Designing a minibinder for Leishmania frataxin-like protein

The target is the mitochondrial frataxin-like protein of Leishmania donovani. Its site is a face of β-strands with an adjoining loop, met by a helical minibinder of 65 residues. All structures and binding changes here come from computational prediction, not measurement.

Target sequence: AATTGASDATTTAQVVHYSKLGMDGFTDIKFNTAADELLELVETKVDALDSAAVEDVSCNGGVLTLETTERGTFILNKQAPNVQLWLSSPISGPHHYDMITVTQDGHEKVSWKSDHDGHDLVKKLEKELTEVLGTAFKL

Starting binder: NPLTREEFIRELIRELGASEEDAQYGAILYEFLLRKMSPEEARRRARAWAREYKARFGDLLDASR

Here is the predicted structure of the unmutated complex.
């Protein structure tokens, strides 16, 4: 039903914390689409650099594996039952990320937030891969 | 003759004391390495990784202790 005219700010953004909602058919589609997109983006961006700091990168079966030449191996993988992405970082160890979306004016934006301290996965990857590559890395 | 993911996970847990989560990472690495080296070499490298990972991060992440 329509509100009486004071709804502008409250109707322009919707926030959904999918990891707290849990897995169902709709969440399954949302989760897999967003997770695969990020894993494939990381693979594509790393491959495009053709950096000597990277030995190999692959993404398949919901798992991104990034083998660096001197800093160890990053593993980023889907944990569908939890509606999470899990990161094993050779720099900072394991992290678990909840899926959160914000939809504003029909545009959906996905963020992945640590379930421990709330830090952002994309920012974490940019920071640690910048360190590994020796130059700024942006997703 | 390569091990299955589940067999390798059990090996890491039983022989190296890896946590279930860390053993999953080790098995992922093992499968990745199997694409480009012998099963023996892949197993050796993934086991070495698991030992080092536990040494570096095991105590840091054990919030129950």
């Amino acid at each position: 039903a329509a509100t009486t005219g004071a709804s502008d700010a409250t109707t322009t953004a919707q926030v959904v914390h999918y990891s707290k909602l849990g897995m169902d058919g709709f969440t399954d589609i949302k989760f897999n689409t967003a997770a695969d997109e990020l894993l494939e983006l990381v693979e594509t961006k790393v491959d495009a650099l053709d950096s000597a700091a990277v030995e190999d990168v692959s993404c398949n079966g919901g798992v991104l594996t990034l083998e660096t030449t001197e800093r160890g191996t990053f593993i980023l993988n889907k944990q569908a039952p939890n509606v999470q992405l899990w990161l094993s970082s050779p720099i900072s160890g394991p992290h678990h990320y909840d899926m959160i979306t914000v939809t504003q004016d029909g545009h959906e934006k996905v963020s992945w937030k640590s379930d421990h301290d709330g830090h952002d996965l994309v920012k974490k990857l940019e920071k640690e891969l910048t360190e590994v590559l020796g130059t700024a890395f942006k997703l | 003759n390569p091990l299955t993911r589940e067999e390798f996970i059990r090996e890491l847990i039983r022989e190296l004391g890896a946590s279930e989560e860390d053993a999953q990472y080790g098995a992922i690495l093992y499968e990745f390495l199997l694409r480009k080296m012998s099963p023996e070499e892949a197993r050796r490298r993934a086991r070495a990784w698991a030992r080092e990972y536990k040494a570096r991060f095991g105590d840091l992440l054990d919030a129950s202790r």

The binder's second helix lies across target Val63, Ile75 and Asn77, between Trp86 and His96 at one end and the acidic Asp56 and Glu67 at the other. Its third helix meets the target loop from Ser89 to Gly93. Each variant makes replacements in the parent, the best binder so far.

1. Does the Glu15→Asp/Phe32→Tyr/Glu52→Asp variant retain less predicted affinity than the parent? Phe32, in the second helix, rests against target Asp56, Thr65 and Glu67; neither binder glutamate makes a lasting contact. Result: Yes, probably less, so the parent stays. Tyr32 keeps the packing and adds hydrogen bonds to both target acids, so the contacts do not explain a decline.

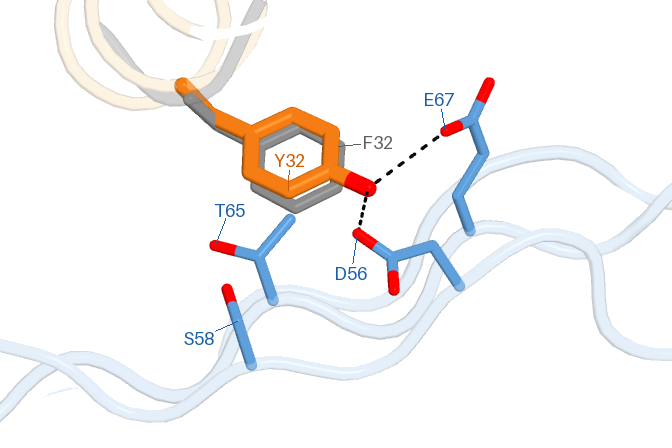
Phe32→Tyr beside target Asp56, Thr65 and Glu67, with the old side chain gray, the new one orange and target residues blue. In every panel, a dashed line is a polar contact in that particular model; the discussion ignores those that don't recur across predictions.

2. Does Ile28→His/Tyr53→Gln improve affinity? Ile28 sits on target Val63, Ile75 and Asn77, while Tyr53, in the third helix, hydrogen-bonds to target Ser88 and touches Pro94. Result: Yes, predicted affinity improves, and both replacements carry forward. His28 keeps the same neighbours, and Gln53 keeps the hydrogen bond. Binder Tyr25 now reaches target Trp86 and bonds to the Leu87 backbone, perhaps because a smaller residue at 53 lets it settle.

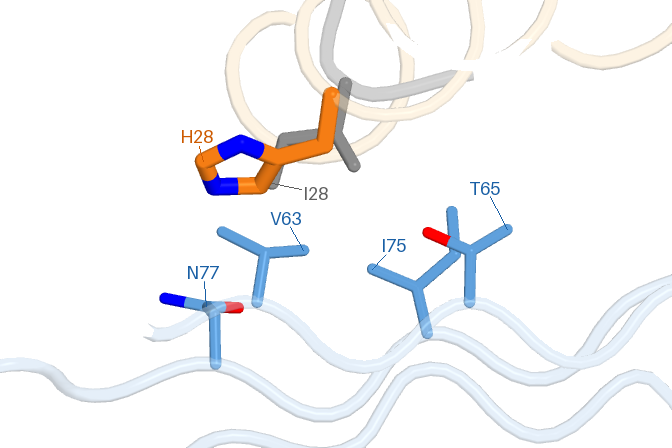
Ile28→His among target Val63, Thr65, Ile75 and Asn77.

3. Before Gln24→Trp/Phe57→Asn goes on the order sheet, does it hurt binding? Gln24 hydrogen-bonds to target Gln79, and Phe57 covers target Ile91 through Pro94. Result: Yes, predicted binding suffers badly, and the parent stays. The variant cannot be placed reliably on the target. Lost loop packing or the bulk of tryptophan could be responsible.

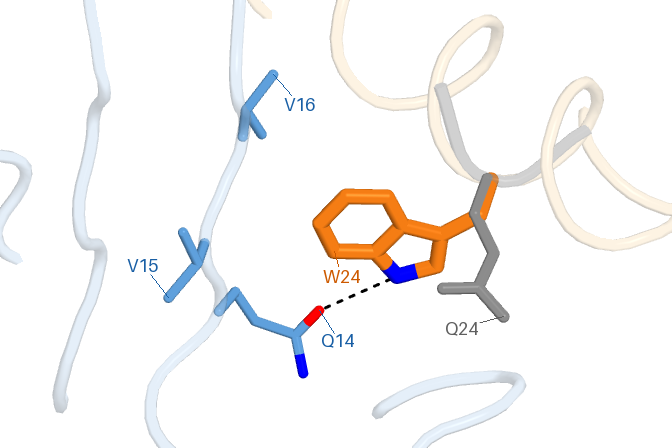
Gln24→Trp near target Gln14, Val15 and Val16, with the parent overlaid on the variant's pose.

4. Does Glu21→Asp/Tyr25→His leave less affinity than the parent has? Glu21 touches target Trp86 and hydrogen-bonds to His96; Tyr25 nestles among target Ile75, Trp86, Leu87 and Ser88. Result: Yes, far less is predicted, and the variant is dropped. Both new residues keep those neighbours, with His25 trading the Leu87 backbone bond for bonds to target Asn77 and Ser88. Binder residues 24, 28 and 32 lose contacts, suggesting that the shorter side chains shift the helix.

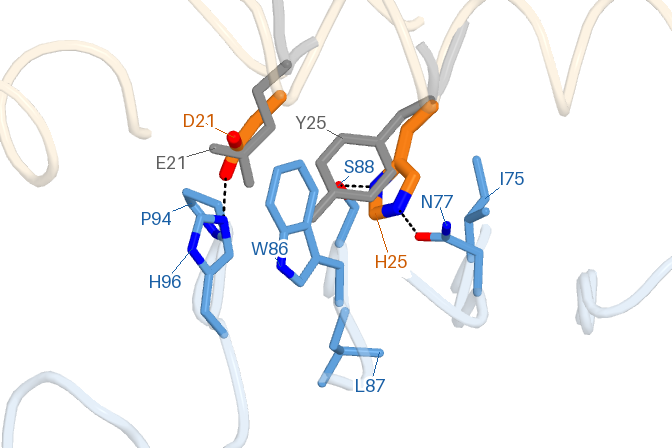
Glu21→Asp/Tyr25→His with target Asn77, Trp86, Ser88 and His96.

5. Can Tyr25→Phe/Phe32→Ala/Phe57→Tyr improve affinity? Tyr25 bonds to the target's Leu87 backbone, Phe32 covers its Thr65 and acidic pair, and Phe57 lines its loop. Result: No, predicted affinity drops, so the parent remains. Phe25 lacks the backbone bond, and Ala32 reaches only target Thr65. Tyr57 bonds to the target's Pro90 backbone but covers less of the loop. These losses may outweigh new hydrogen bonds elsewhere.

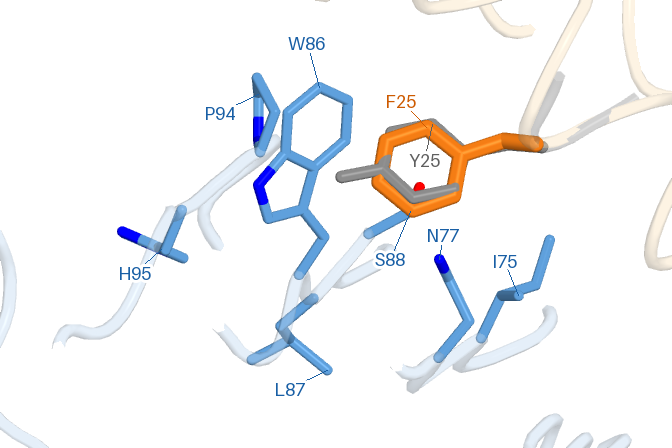
Tyr25→Phe against target Ile75, Trp86, Leu87 and Ser88.

6. Would Phe32→Tyr/Arg45→Tyr hurt binding? Phe32 lies against target Asp56, Thr65 and Glu67, and Arg45, in the third helix, only grazes Glu67. Result: Yes, modelled binding suffers greatly, and neither replacement is kept. No dependable binding arrangement emerges to explain why. Tyr32 also appears in variant 1, which makes it suspect, though neither variant isolates it.

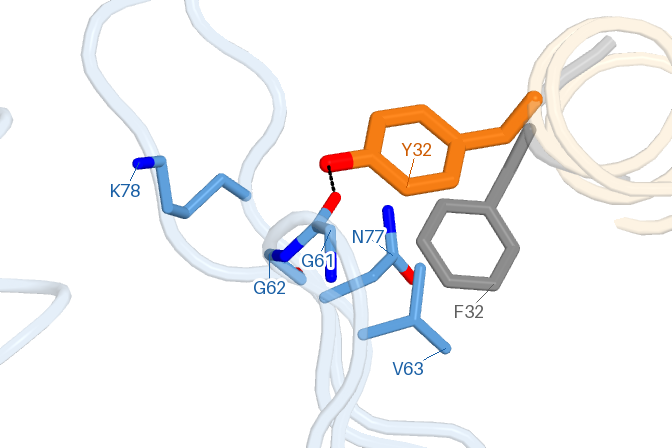
Phe32→Tyr near target Gly61, Gly62, Val63, Asn77 and Lys78, with the parent overlaid on the variant's pose.

7. Does the Tyr25→Met/His28→Leu variant retain less affinity? Tyr25 contacts target Ile75 and Trp86 through Ser88, while His28 touches target Val63, Ile75 and Asn77. Result: Yes, it is predicted to retain less, and the parent stands. Met25 picks up target Asn77 but misses Trp86 and Leu87, and Leu28 leaves target Ile75. Thinner coverage of the central strands is a plausible cause.

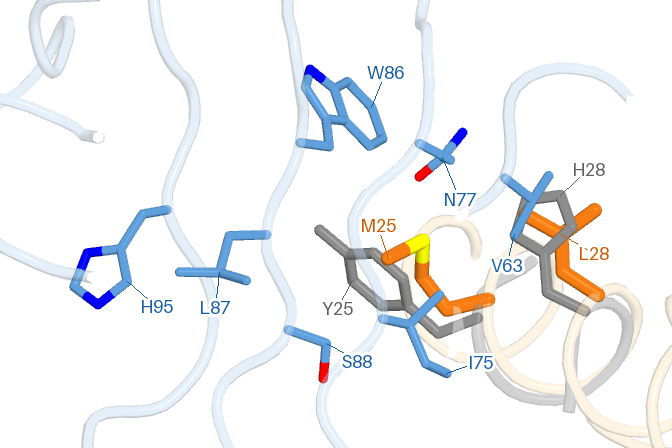
Tyr25→Met/His28→Leu over target Val63, Ile75, Asn77 and Trp86.

8. Does Phe32→Leu/Trp49→His raise affinity? Phe32 spans target Asp56, Thr65 and Glu67, and Trp49 leans on target Ile75 from the third helix. Result: No, computed affinity is about steady, and the parent is retained. Leu32 touches only target Thr65, and His49 moves to target Thr73. New contacts from binder Gln53 and Phe57 to the target loop may offset the losses.

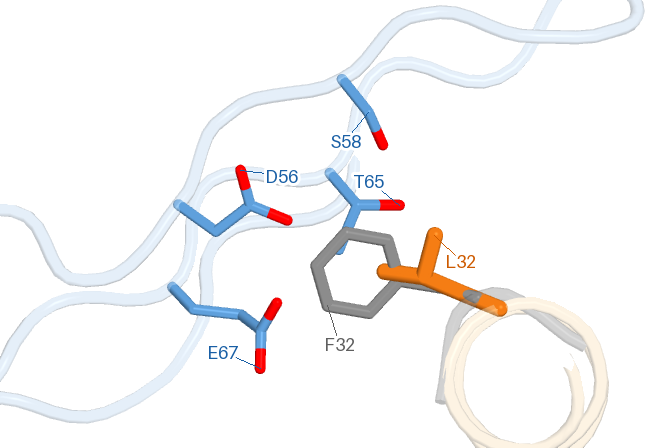
Phe32→Leu facing target Asp56, Ser58, Thr65 and Glu67.

9. Before ordering Phe32→Asn/Gln53→Ser, should we expect it to hurt binding? Phe32 covers the target's acidic end, and Gln53 hydrogen-bonds to target Ser88. Result: Yes, predicted binding falls sharply, and the parent stays. The binder's placement becomes uncertain. Shortening both side chains may remove too much support from the two helices.

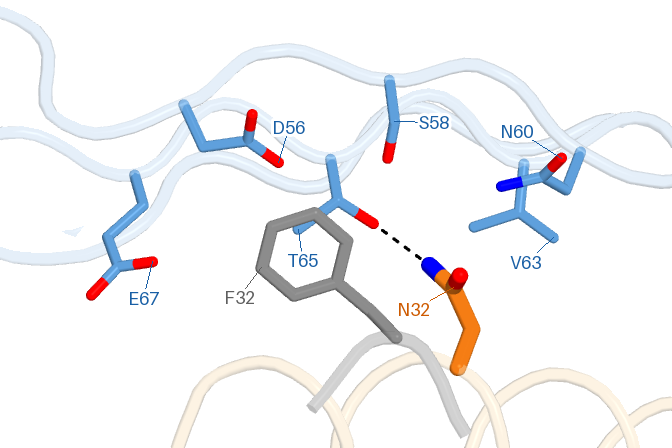
Phe32→Asn with target Asp56, Ser58, Asn60, Thr65 and Glu67.

10. Does the Glu21→Met/Tyr25→Met/Phe32→His variant hold less affinity than the parent? Glu21 bonds to target His96, Tyr25 bonds to the target's Leu87 backbone, and Phe32 rests on the acidic pair. Result: No, it is predicted to hold slightly more and becomes the parent. Met21 lies across target Trp86, Pro94 and His96. Met25 now reaches target Trp86 and Leu87, unlike in variant 7, and His32 hydrogen-bonds to target Ser58 and Glu67. A flexible nonpolar chain plausibly suits the rings at one end, and a polar ring the other end, but the credit cannot be divided.

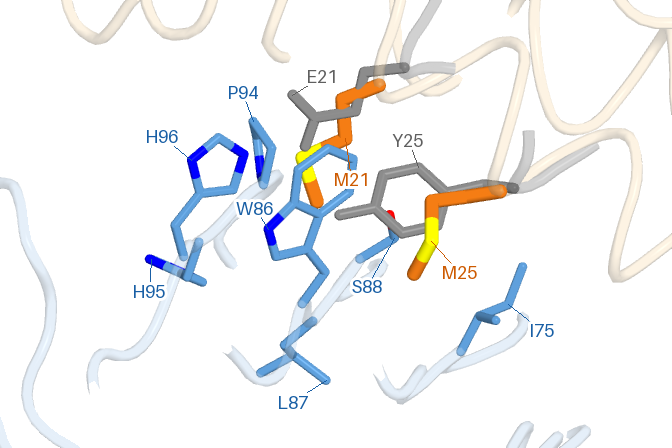
Glu21→Met/Tyr25→Met against target Ile75, Trp86, Pro94 and His96.

11. Does Met25→Gln/Gln53→Tyr improve affinity? Met25 touches target Ile75, Asn77 and Trp86 through Ser88; Gln53 now only brushes Ser88 and the loop. Result: No, predicted affinity is essentially steady, leaving the parent in place. Gln25 hydrogen-bonds to target Asn77 and Ser88, and Tyr53 to the target backbone at Ser89 and Gly93. Binder Trp49 loses its recently gained bond to the target's Thr73 backbone, which may help cancel the gains.

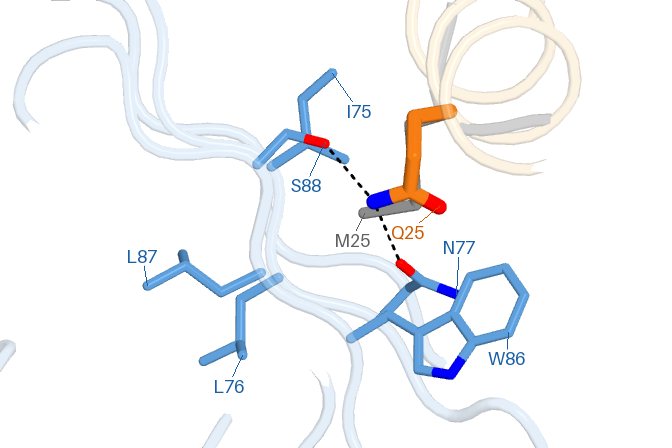
Met25→Gln beside target Ile75, Asn77, Trp86 and Ser88.

12. Before Met25→Gln/His28→Leu is ordered, does it hurt binding? Met25 covers the central strands, while His28 touches target Val63 and hydrogen-bonds to Asn77. Result: No, it slightly helps predicted binding, and both replacements carry forward. Gln25 bonds to target Asn77 and Ser88, and Leu28 rests on target Val63 and Asn77. Leucine may fare better here than in variant 7 because glutamine supplies Asn77 with a polar partner.

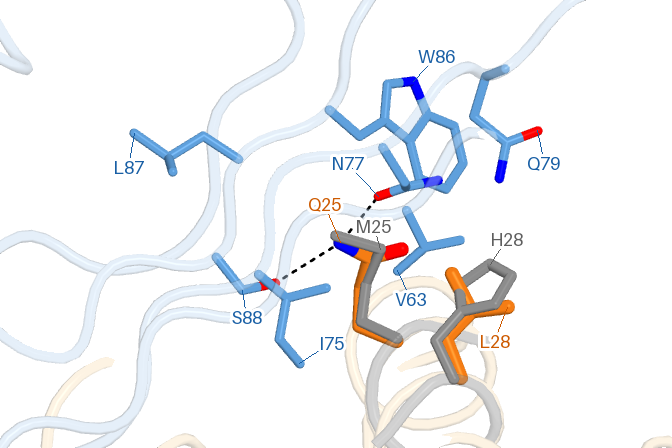
Met25→Gln/His28→Leu with target Val63, Asn77, Trp86 and Ser88.

13. Does the Gln25→Ile/Gln53→Tyr variant retain less affinity? Gln25 bonds to target Asn77 and Ser88 and touches Trp86; Gln53 skims the loop. Result: Yes, it retains less in the prediction, so the parent stays. Ile25 touches only target Ile75, and Tyr53 meets target Ser88 and Gly93 without hydrogen bonds. Binder Gln24 and Trp49 also lose their bonds. Since variant 11 tolerates Tyr53, isoleucine is the likelier cause.

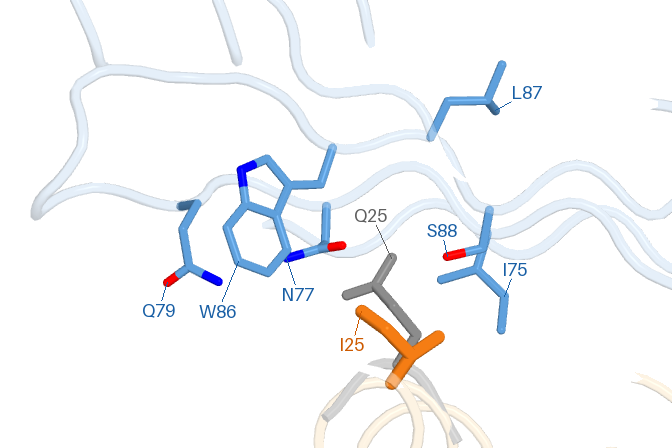
Gln25→Ile near target Ile75, Asn77, Trp86 and Ser88.

14. Can Met21→Trp/Gln24→Tyr/Phe57→Gln improve affinity? Met21 contacts target Trp86, Pro94 and His96, Gln24 bonds to target Gln79, and Phe57 covers target Pro90 through Gly93. Result: No, predicted affinity drops steeply, and the parent remains. Trp21 and Tyr24 keep their partners and add contacts, but Gln57 merely grazes target Pro94, and binder His32 loses its bond to target Glu67. Releasing the loop is a likely cost, though the larger rings may also displace the helix.

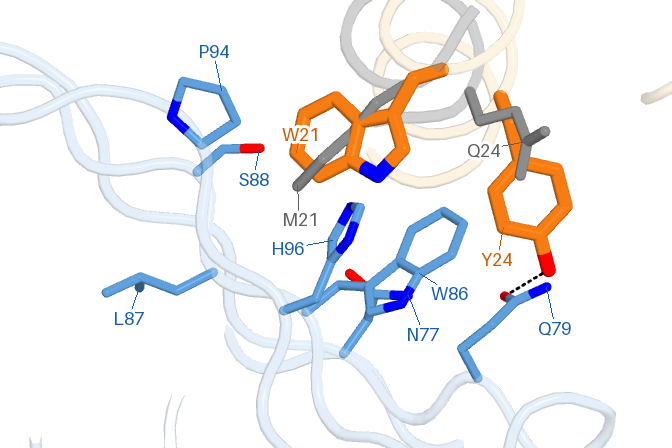
Met21→Trp/Gln24→Tyr with target Gln79, Trp86, Pro94 and His96.

The best design is variant 12, carrying Glu21→Met/Tyr25→Gln/Ile28→Leu/Phe32→His/Tyr53→Gln relative to the start. It is predicted to bind far better than the starting binder, with a confidently modelled interface.

Final binder: NPLTREEFIRELIRELGASEMDAQQGALLYEHLLRKMSPEEARRRARAWAREQKARFGDLLDASR

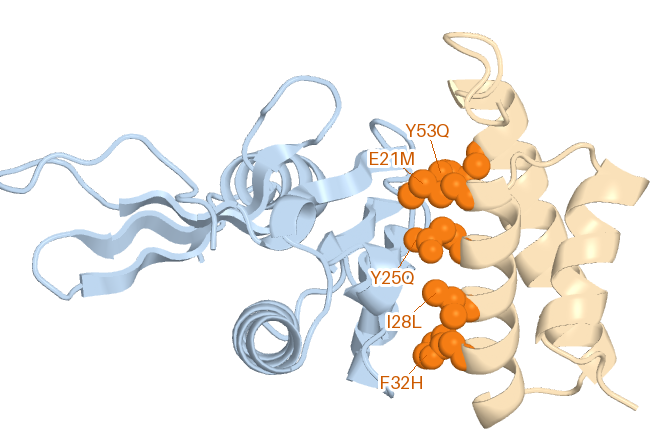
The final complex, with the target pale blue, the binder pale orange and side chains that differ from the start as orange spheres.

Along the binder's second helix, the predictions favor methionine at 21 against target Trp86, Pro94 and His96, and glutamine at 24 bonding to target Gln79. In the centre, they favor glutamine at 25 for target Asn77 and Ser88, paired with leucine at 28 over target Val63. At the acidic end, they favor histidine at 32 bonding to target Ser58 and Glu67, with binder Lys36 forming salt bridges to Asp56 and Glu67.

On the third helix, the favored design keeps Trp49 on target Ile75, Arg56 bonded to the target's Pro90 backbone, and Phe57 along the loop. Every variant replacing Phe57 is predicted to bind worse, though always alongside other replacements. With the same caveat, the predictions discourage alanine, asparagine or tyrosine at 32, large aromatics at 24, and isoleucine, histidine or phenylalanine at 25. Overall, they favor combinations that keep both strands and loop engaged over extra hydrogen bonds at any one spot.